# Single edits to a minibinder against Ferrimicrobium TsaE

The target is TsaE, a tRNA threonylcarbamoyladenosine biosynthesis protein from Ferrimicrobium. The site considered here spans neighbouring strands, nearby loops and a helical stretch, and it presents both nonpolar and charged side chains. The binder is a helical minibinder of 89 residues.

Target sequence: MKLSVETAGAMFELGHRLGSALQPGDLVLLTGELGAGKTTFTQGVADGLGIQRSVTSPTFVTVKPYLLAGGGELYHVDLYRVDDPDYLYEQGILEELERGAMVVVEWAERSRLLDEYERLLVRIQLEGERRRLEVEATPGWQERLRWLL

Starting binder sequence: SNEIDRIIKDLKVILEELKGDEDYKEAYLDTADAIEALKWERFTLAAYLLLEIKDFFKDKGDKDLEKYFKNAHAIVKQAAKEQHARDNQ

Computed backbone of the complex, before any changes:
Amino acid sequence: MKLSVETAGAMFELGHRLGSALQPGDLVLLTGELGAGKTTFTQGVADGLGIQRSVTSPTFVTVKPYLLAGGGELYHVDLYRVDDPDYLYEQGILEELERGAMVVVEWAERSRLLDEYERLLVRIQLEGERRRLEVEATPGWQERLRWLL
Amino acid sequence: SNEIDRIIKDLKVILEELKGDEDYKEAYLDTADAIEALKWERFTLAAYLLLEIKDFFKDKGDKDLEKYFKNAHAIVKQAAKEQHARDNQ
Repeated sequence: MKLSVETAGAMFELGHRLGSALQPGDLVLLTGELGAGKTTFTQGVADGLGIQRSVTSPTFVTVKPYLLAGGGELYHVDLYRVDDPDYLYEQGILEELERGAMVVVEWAERSRLLDEYERLLVRIQLEGERRRLEVEATPGWQERLRWLL
Repeated sequence: SNEIDRIIKDLKVILEELKGDEDYKEAYLDTADAIEALKWERFTLAAYLLLEIKDFFKDKGDKDLEKYFKNAHAIVKQAAKEQHARDNQ
């Protein structure tokens, strides 16, 4: 699925729509160049989940947790600075995903462990001043993805 | 465990000390979330929250609280590993 995004506000709104539909155990992967809009999209996702705190990329700490009002969990992961291919496994993030946490991963191309999971993959590409989103879904996501259109 | 219960008690005291201070708002919110995570045995979540709080106090130059949260993080991280090991059996 391919979308054209004209503004940061539109990017945020797409994230919000996804966040409102997230369920326990959902994995969202974001790829794209620095400045493409991954963090803006993630801020939208967090807003859709009802997170009222400021959401920034956890580039330095790598993993930022959020406890949700309904008792759920979101882990916002940024792999930009990660050199260890087993990092997500060693840090327990994959186990928490399997236990029903929601996980959003920026710079997801830095880990091949994520390829084994049901996931939504959002590729954000620069097209001049616009962004092109290419959205790929594993089978468990297909019915749910239609509302993003 | 006895160690987790002690940490919860300490965090409740720290939470009251941070209350109402805008400069410590993020640490206050993270401490409240850590208490809740520990009470429901969400040890991986709690470990990451404790690490956030440790870094906050490191940035404030509070060596005593930085050390406290570093030690609490290590205890809770071990509890998380033990929980995951049981779940993977």

All structures and outcomes described here come from a predictive model, not from measurement, and real binding may differ. Each candidate makes one edit to the working design, meaning the best design so far, and is compared with it. The starting sequence is the first working design, and the model cannot place it reliably on the target.

(1) What E26K produces is weaker predicted binding. The edit reverses a charge in the binder's second helix. Neither version has a dependable position on the target, so contacts cannot explain the decline. Glu26 stays.

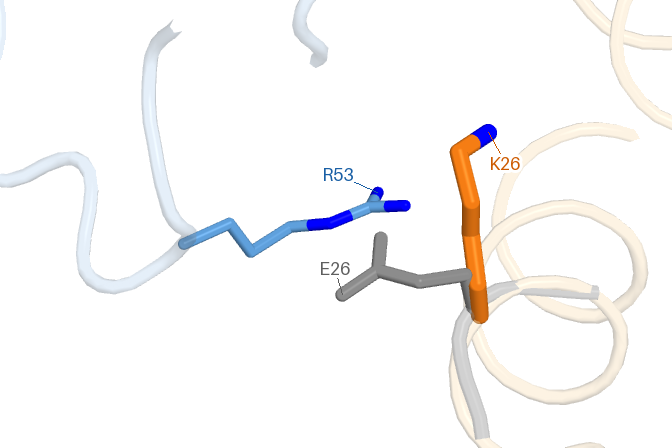
Binder edit E26K is shown near target Arg53, with the old side chain in gray, the new one in orange and the target residue in blue. Each close-up shows one of several predicted models, with close polar atoms joined by dashes; a bond that most other predictions lack is treated as absent in the text.

(2) Carrying L45N, the binder is expected to attach less firmly. A polar amide replaces a branched nonpolar side chain in the third helix. The placement remains uncertain, leaving no contacts to compare, and the edit is dropped.

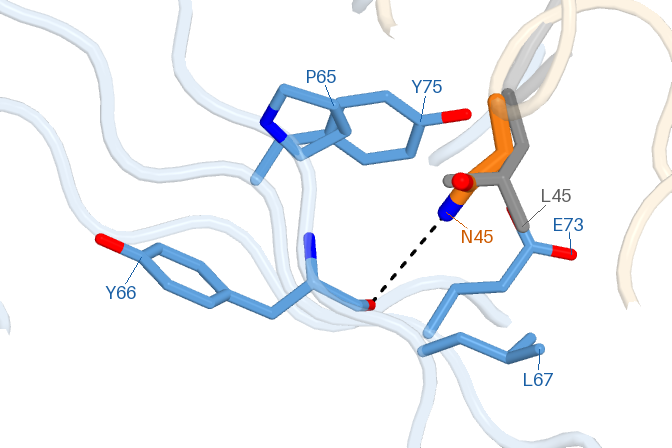
Binder edit L45N is shown with target Pro65, Tyr66, Leu67, Glu73 and Tyr75.

(3) Following H84K, predicted binding is reduced. A flexible, positively charged lysine takes the place of a histidine ring in the fourth helix. This candidate also lacks a well-defined complex, so the cause is unresolved. The binder keeps His84.

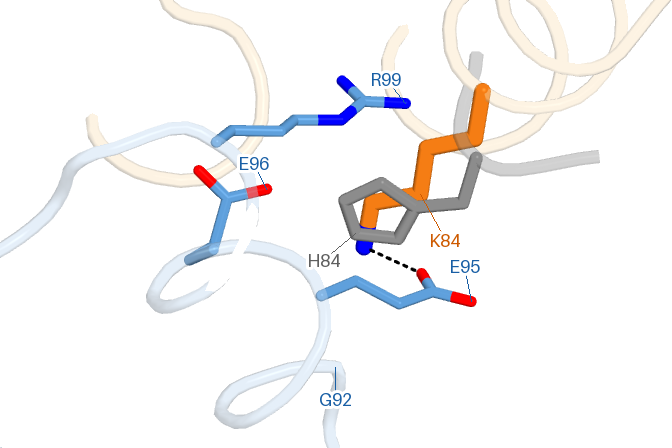
Binder edit H84K is shown with target Gly92, Glu95, Glu96 and Arg99.

(4) The predicted result of L45Y is weaker binding. Tyrosine puts a large, rigid ring into the third helix, but the model again settles on no arrangement from which to read its effect. The starting sequence remains the working design.

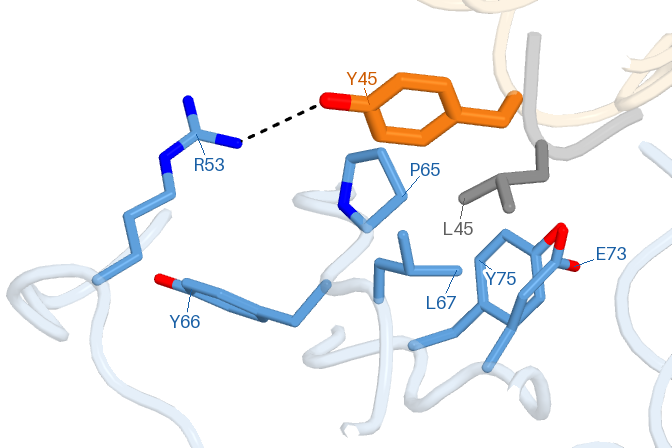
Binder edit L45Y is shown with target Arg53, Pro65, Tyr66, Leu67, Glu73 and Tyr75.

(5) With L45A, the binder is expected to attach far more firmly. The complex is now well defined: binder Ala45 rests against target Pro65, and its backbone forms a hydrogen bond with target Tyr75. Alanine is smaller than leucine, asparagine or tyrosine, which suggests that a short side chain lets the third helix sit comfortably against the target's strands. L45A enters the working design.

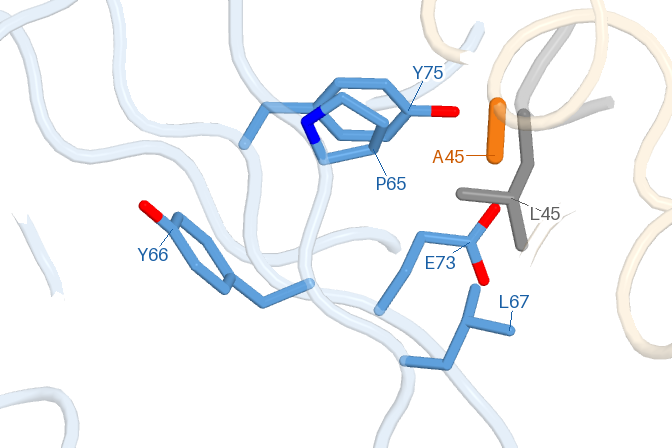
Binder edit L45A is shown with target Pro65, Tyr66, Leu67, Glu73 and Tyr75.

(6) Following E36L, modelled binding is essentially unaltered. Glu36, in the binder's second helix, lies against target Leu67, whereas the new leucine only grazes it. Binder His84 also loses its packing with target Glu96. A more hydrophobic side chain does not necessarily fit a nonpolar neighbour more closely, and this edit is not kept.

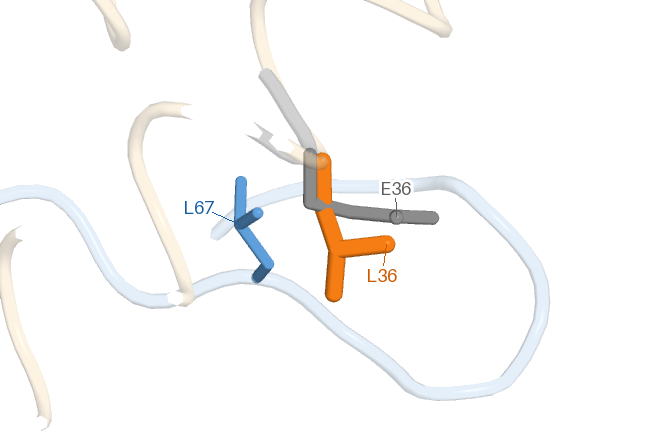
Binder edit E36L is shown with target Leu67.

(7) What D87L produces is little change in predicted binding. Asp87, in the binder's fourth helix, forms a salt bridge with target Arg99, while leucine leans against the same residue. Arginine offers a hydrocarbon stem as well as a charged tip, so one kind of contact may compensate for the other. Asp87 stays.

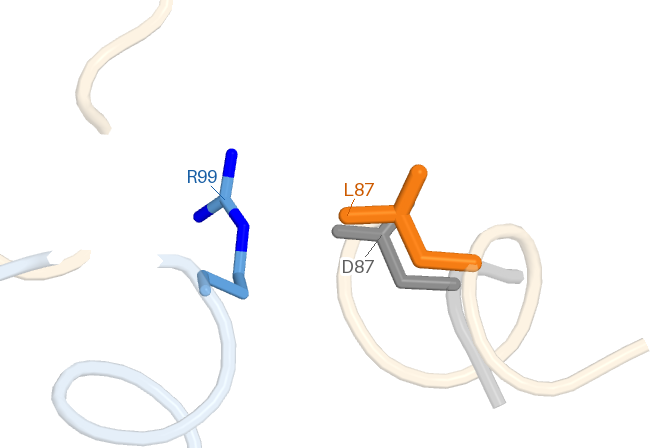
Binder edit D87L is shown with target Arg99.

(8) Carrying Y48W, the binder is predicted to attach with about equal firmness. Tyr48, in its third helix, touches target Val63, Pro65 and Ile93 and hydrogen bonds to the side chain and backbone of target Gln91. Tryptophan gives up those bonds and lies against target Val61, Val63, Pro65 and Gln91, while binder Ala37 loses contact with target Leu67. The broader ring may offset these losses, but with no net gain Tyr48 is retained.

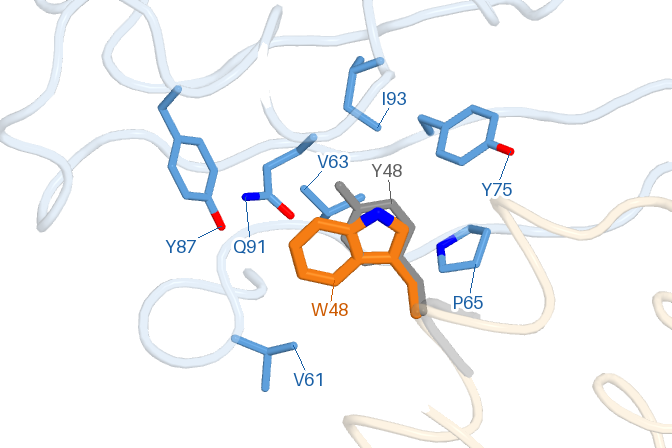
Binder edit Y48W is shown with target Val61, Val63, Pro65, Tyr75, Tyr87, Gln91 and Ile93.

(9) Following Y48E, computed binding is reduced. Glutamate still reaches target Val63 and Pro65, but it lacks tyrosine's contact with target Ile93 and its hydrogen bonds to target Gln91. Since tryptophan is tolerated without these, the likelier cause is the exchange of an aromatic ring for a charge on a largely nonpolar patch. The candidate is set aside.

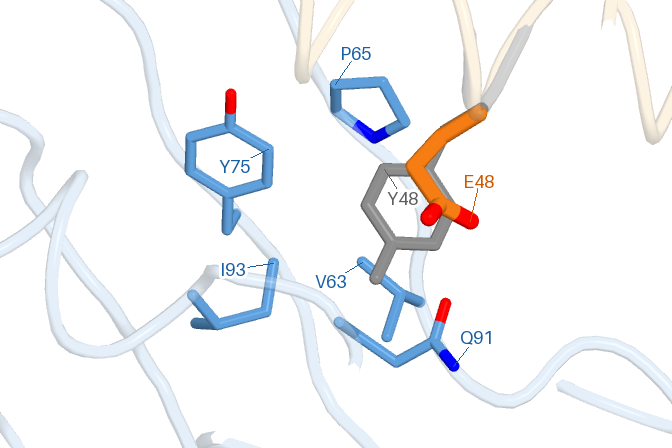
Binder edit Y48E is shown with target Val63, Pro65, Tyr75, Gln91 and Ile93.

(10) L49I yields roughly unchanged predicted binding. At this third-helix position, leucine and its isomer isoleucine both touch target Pro65. Salt bridges from binder Asp30 and Glu52 to target Lys64 disappear without evident cost, which suggests that they contribute little. The working design keeps Leu49.

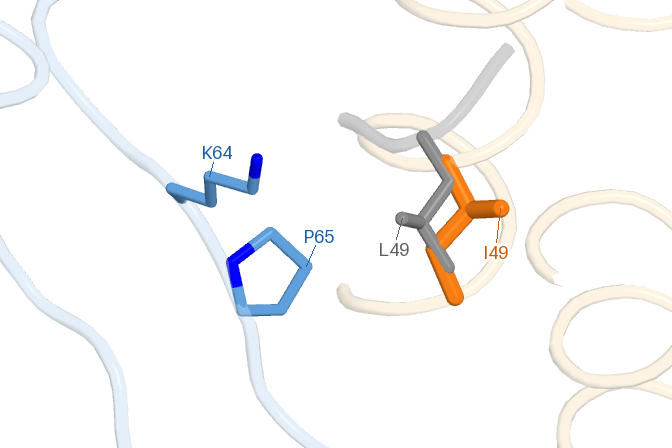
Binder edit L49I is shown with target Lys64 and Pro65.

(11) Carrying R42Y, the binder is expected to hold the target more firmly. Arg42, in the loop between the binder's second and third helices, rests on target Gly71 and Glu73. Tyrosine lies against target Gly72 and Glu73 and adds a hydrogen bond to the Gly72 backbone. Binder Trp40 gains contact with target Gly71, while binder Glu36 parts from target Leu67. Glycines leave the main chain accessible, which plausibly suits a flat ring that can also hydrogen bond. R42Y is carried forward with L45A.

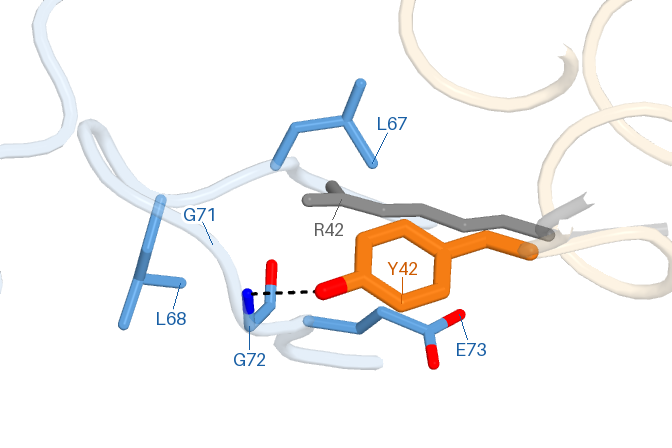
Binder edit R42Y is shown with target Leu67, Leu68, Gly71, Gly72 and Glu73.

(12) After E52D, predicted binding is about the same. Glu52, in the binder's third helix, both lies along target Lys64 and forms a salt bridge with it. The shorter aspartate preserves only the charge pairing, so the extra packing appears unimportant. Glu52 stays.

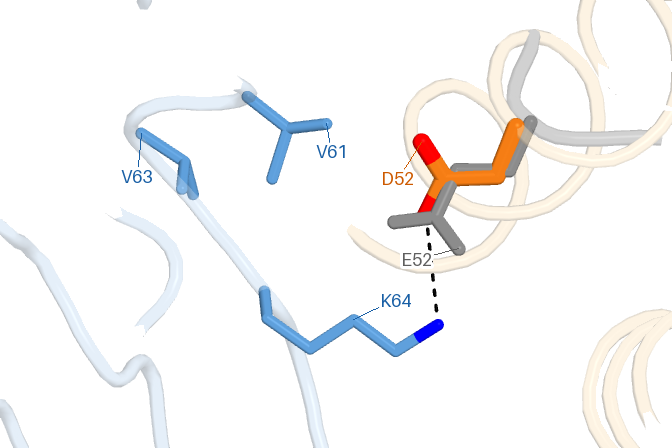
Binder edit E52D is shown with target Val61, Val63 and Lys64.

(13) What L29Y produces is weaker modelled binding. Both leucine and tyrosine at this second-helix position sit against target Arg53, so the contacts do not account for the difference. The bulkier ring may be harder to accommodate. The binder retains Leu29.

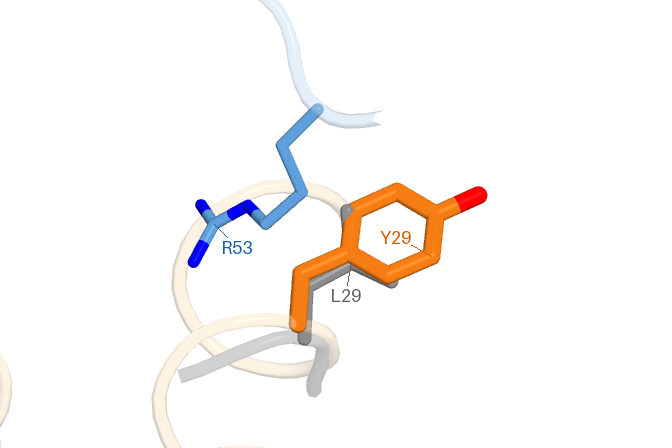
Binder edit L29Y is shown with target Arg53.

(14) Carrying A45L, which restores the starting residue, the binder is predicted to attach less firmly. Leucine keeps the contact with target Pro65 and the backbone hydrogen bond to target Tyr75, and it also reaches target Leu67 and Glu73. Elsewhere, binder Tyr48 gains contact with Tyr75, but binder Ala37 leaves Leu67 and binder Asp30 loses its salt bridge to target Lys64. The added bulk probably shifts the binder on the strands, so that touching more of the target locally gives a poorer fit overall. Ala45 is kept.

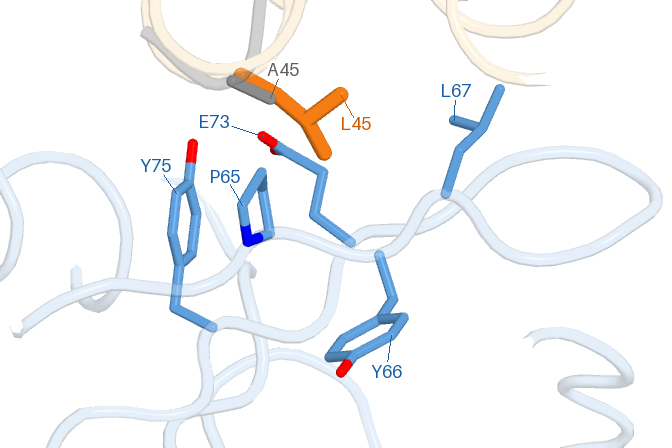
Binder edit A45L is shown with target Pro65, Tyr66, Leu67, Glu73 and Tyr75.

(15) Following L49F, predicted binding is enhanced. Where binder Leu49 touches only target Pro65, phenylalanine spans Pro65 and Leu67 on the same strand. Binder Glu36 also regains contact with Leu67. Binder Tyr48 loses target Ile93, and the salt bridges from binder Asp30 and Glu52 to target Lys64 are gone. Wider coverage of the nonpolar strand, which isoleucine does not provide, seems to outweigh these losses. L49F joins the working design.

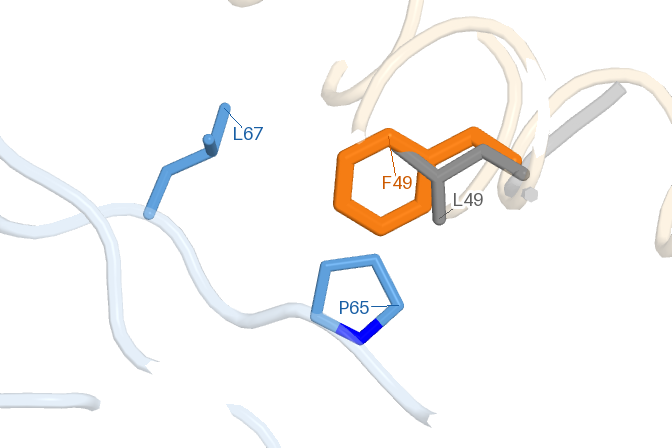
Binder edit L49F is shown with target Pro65 and Leu67.

(16) The computed result of E36Q is tighter binding. Glutamine lies against target Leu67 as glutamate does, and binder Trp40 and Tyr42 now reach that leucine too. Removing the charge while keeping the side chain's shape may help these residues close around it. Leucine at binder position 36, also uncharged, gives no gain in an earlier working design, so neutrality alone may be insufficient. E36Q is carried forward.

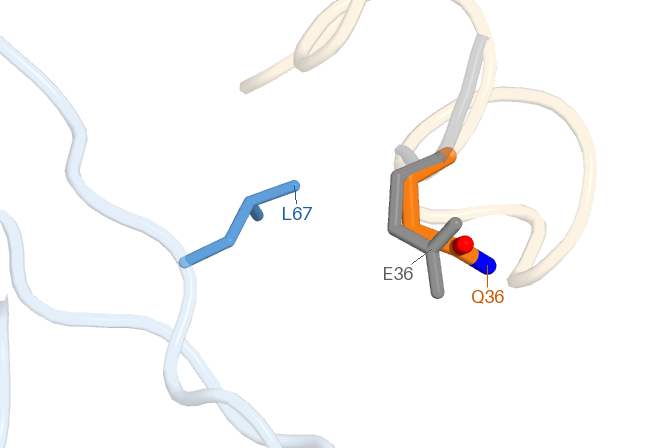
Binder edit E36Q is shown with target Leu67.

(17) With D87E, the binder is expected to attach about as firmly as before. The longer glutamate keeps the salt bridge to target Arg99 and adds some packing against it. Aspartate, glutamate and leucine all fare similarly, which suggests a tolerant position. The edit is not adopted.

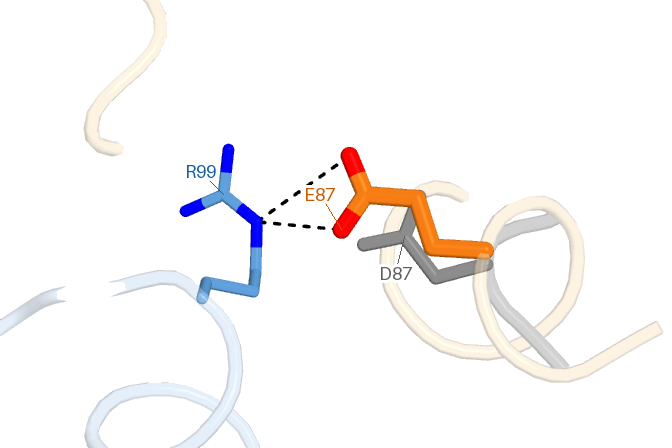
Binder edit D87E is shown with target Arg99.

(18) Following A45S, modelled binding is largely unaltered. Serine preserves the contact with target Pro65 and the backbone bond to target Tyr75, and its hydroxyl adds hydrogen bonds to target Glu73 and Tyr75. These may only repay the cost of removing the hydroxyl from water. The result supports small size as the main requirement here, and the binder keeps Ala45.

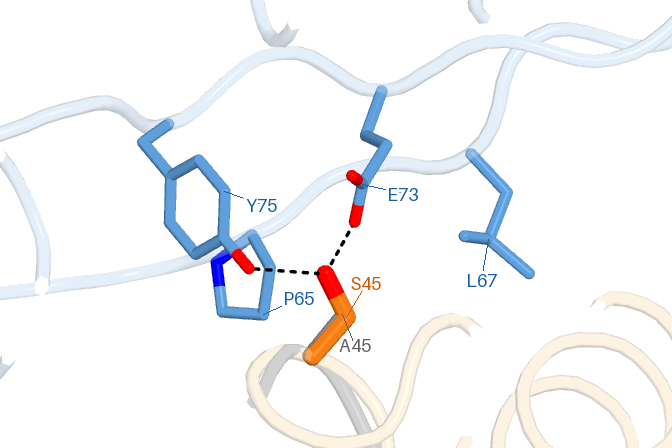
Binder edit A45S is shown with target Pro65, Leu67, Glu73 and Tyr75.

(19) What E52A produces is no appreciable change in predicted binding. In this working design, binder Glu52 only brushes target Val61, and alanine makes no consistent contact with the target. There appears to be little to lose by shortening the side chain, and the working design stays as it is.

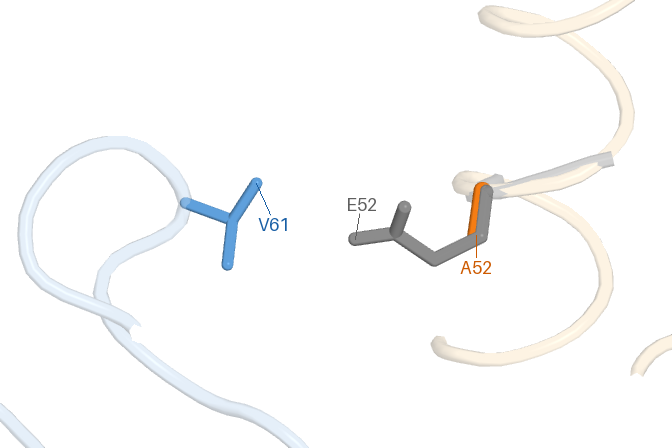
Binder edit E52A is shown with target Val61.

The best design overall is candidate 16, which combines E36Q, R42Y, L45A and L49F. It is predicted to bind far better than the starting sequence, and its interface is modelled with confidence.

Final binder sequence: SNEIDRIIKDLKVILEELKGDEDYKEAYLDTADAIQALKWEYFTAAAYFLLEIKDFFKDKGDKDLEKYFKNAHAIVKQAAKEQHARDNQ

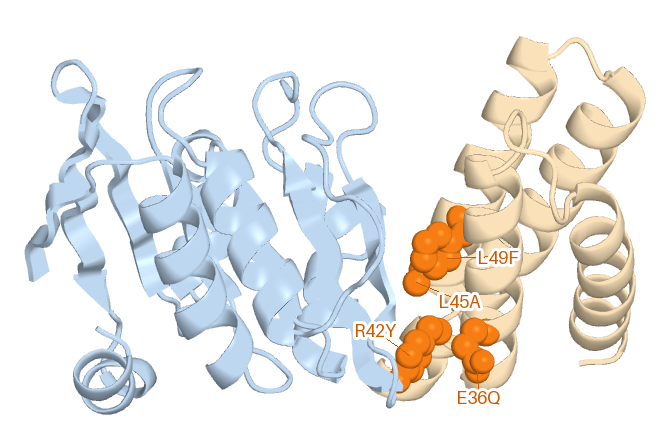
The whole final complex is shown with the target in pale blue, the binder in pale orange and the side chains that differ from the start as orange spheres.

The predictions favor a binder that fits closely over the nonpolar strand surface formed by target Val63, Pro65 and Leu67. Binder position 45 needs a small side chain, alanine or serine, where the backbone bonds to target Tyr75. Aromatic rings suit the positions nearby: tyrosine or tryptophan at 48, phenylalanine at 49, and tyrosine at 42 against target Gly72 and Glu73. Glutamine is preferred at binder position 36, where it joins binder Ala37, Trp40, Tyr42 and Phe49 around target Leu67.

Polar contacts flank this centre in the final model. Binder Glu26, Asp30 and Asp33 form salt bridges with target Arg53, binder Thr44 and His84 hydrogen bond to target Glu96, and binder Asp87 pairs with target Arg99, although most of these contacts are not tested individually. Binder positions 52 and 87 tolerate the replacements tried, and salt bridges to target Lys64 appear dispensable. On the binder, the predictions disfavor leucine, asparagine or tyrosine at 45, glutamate at 48, tyrosine at 29 and, on the evidence of the poorly placed starting design alone, lysine at 26 or 84.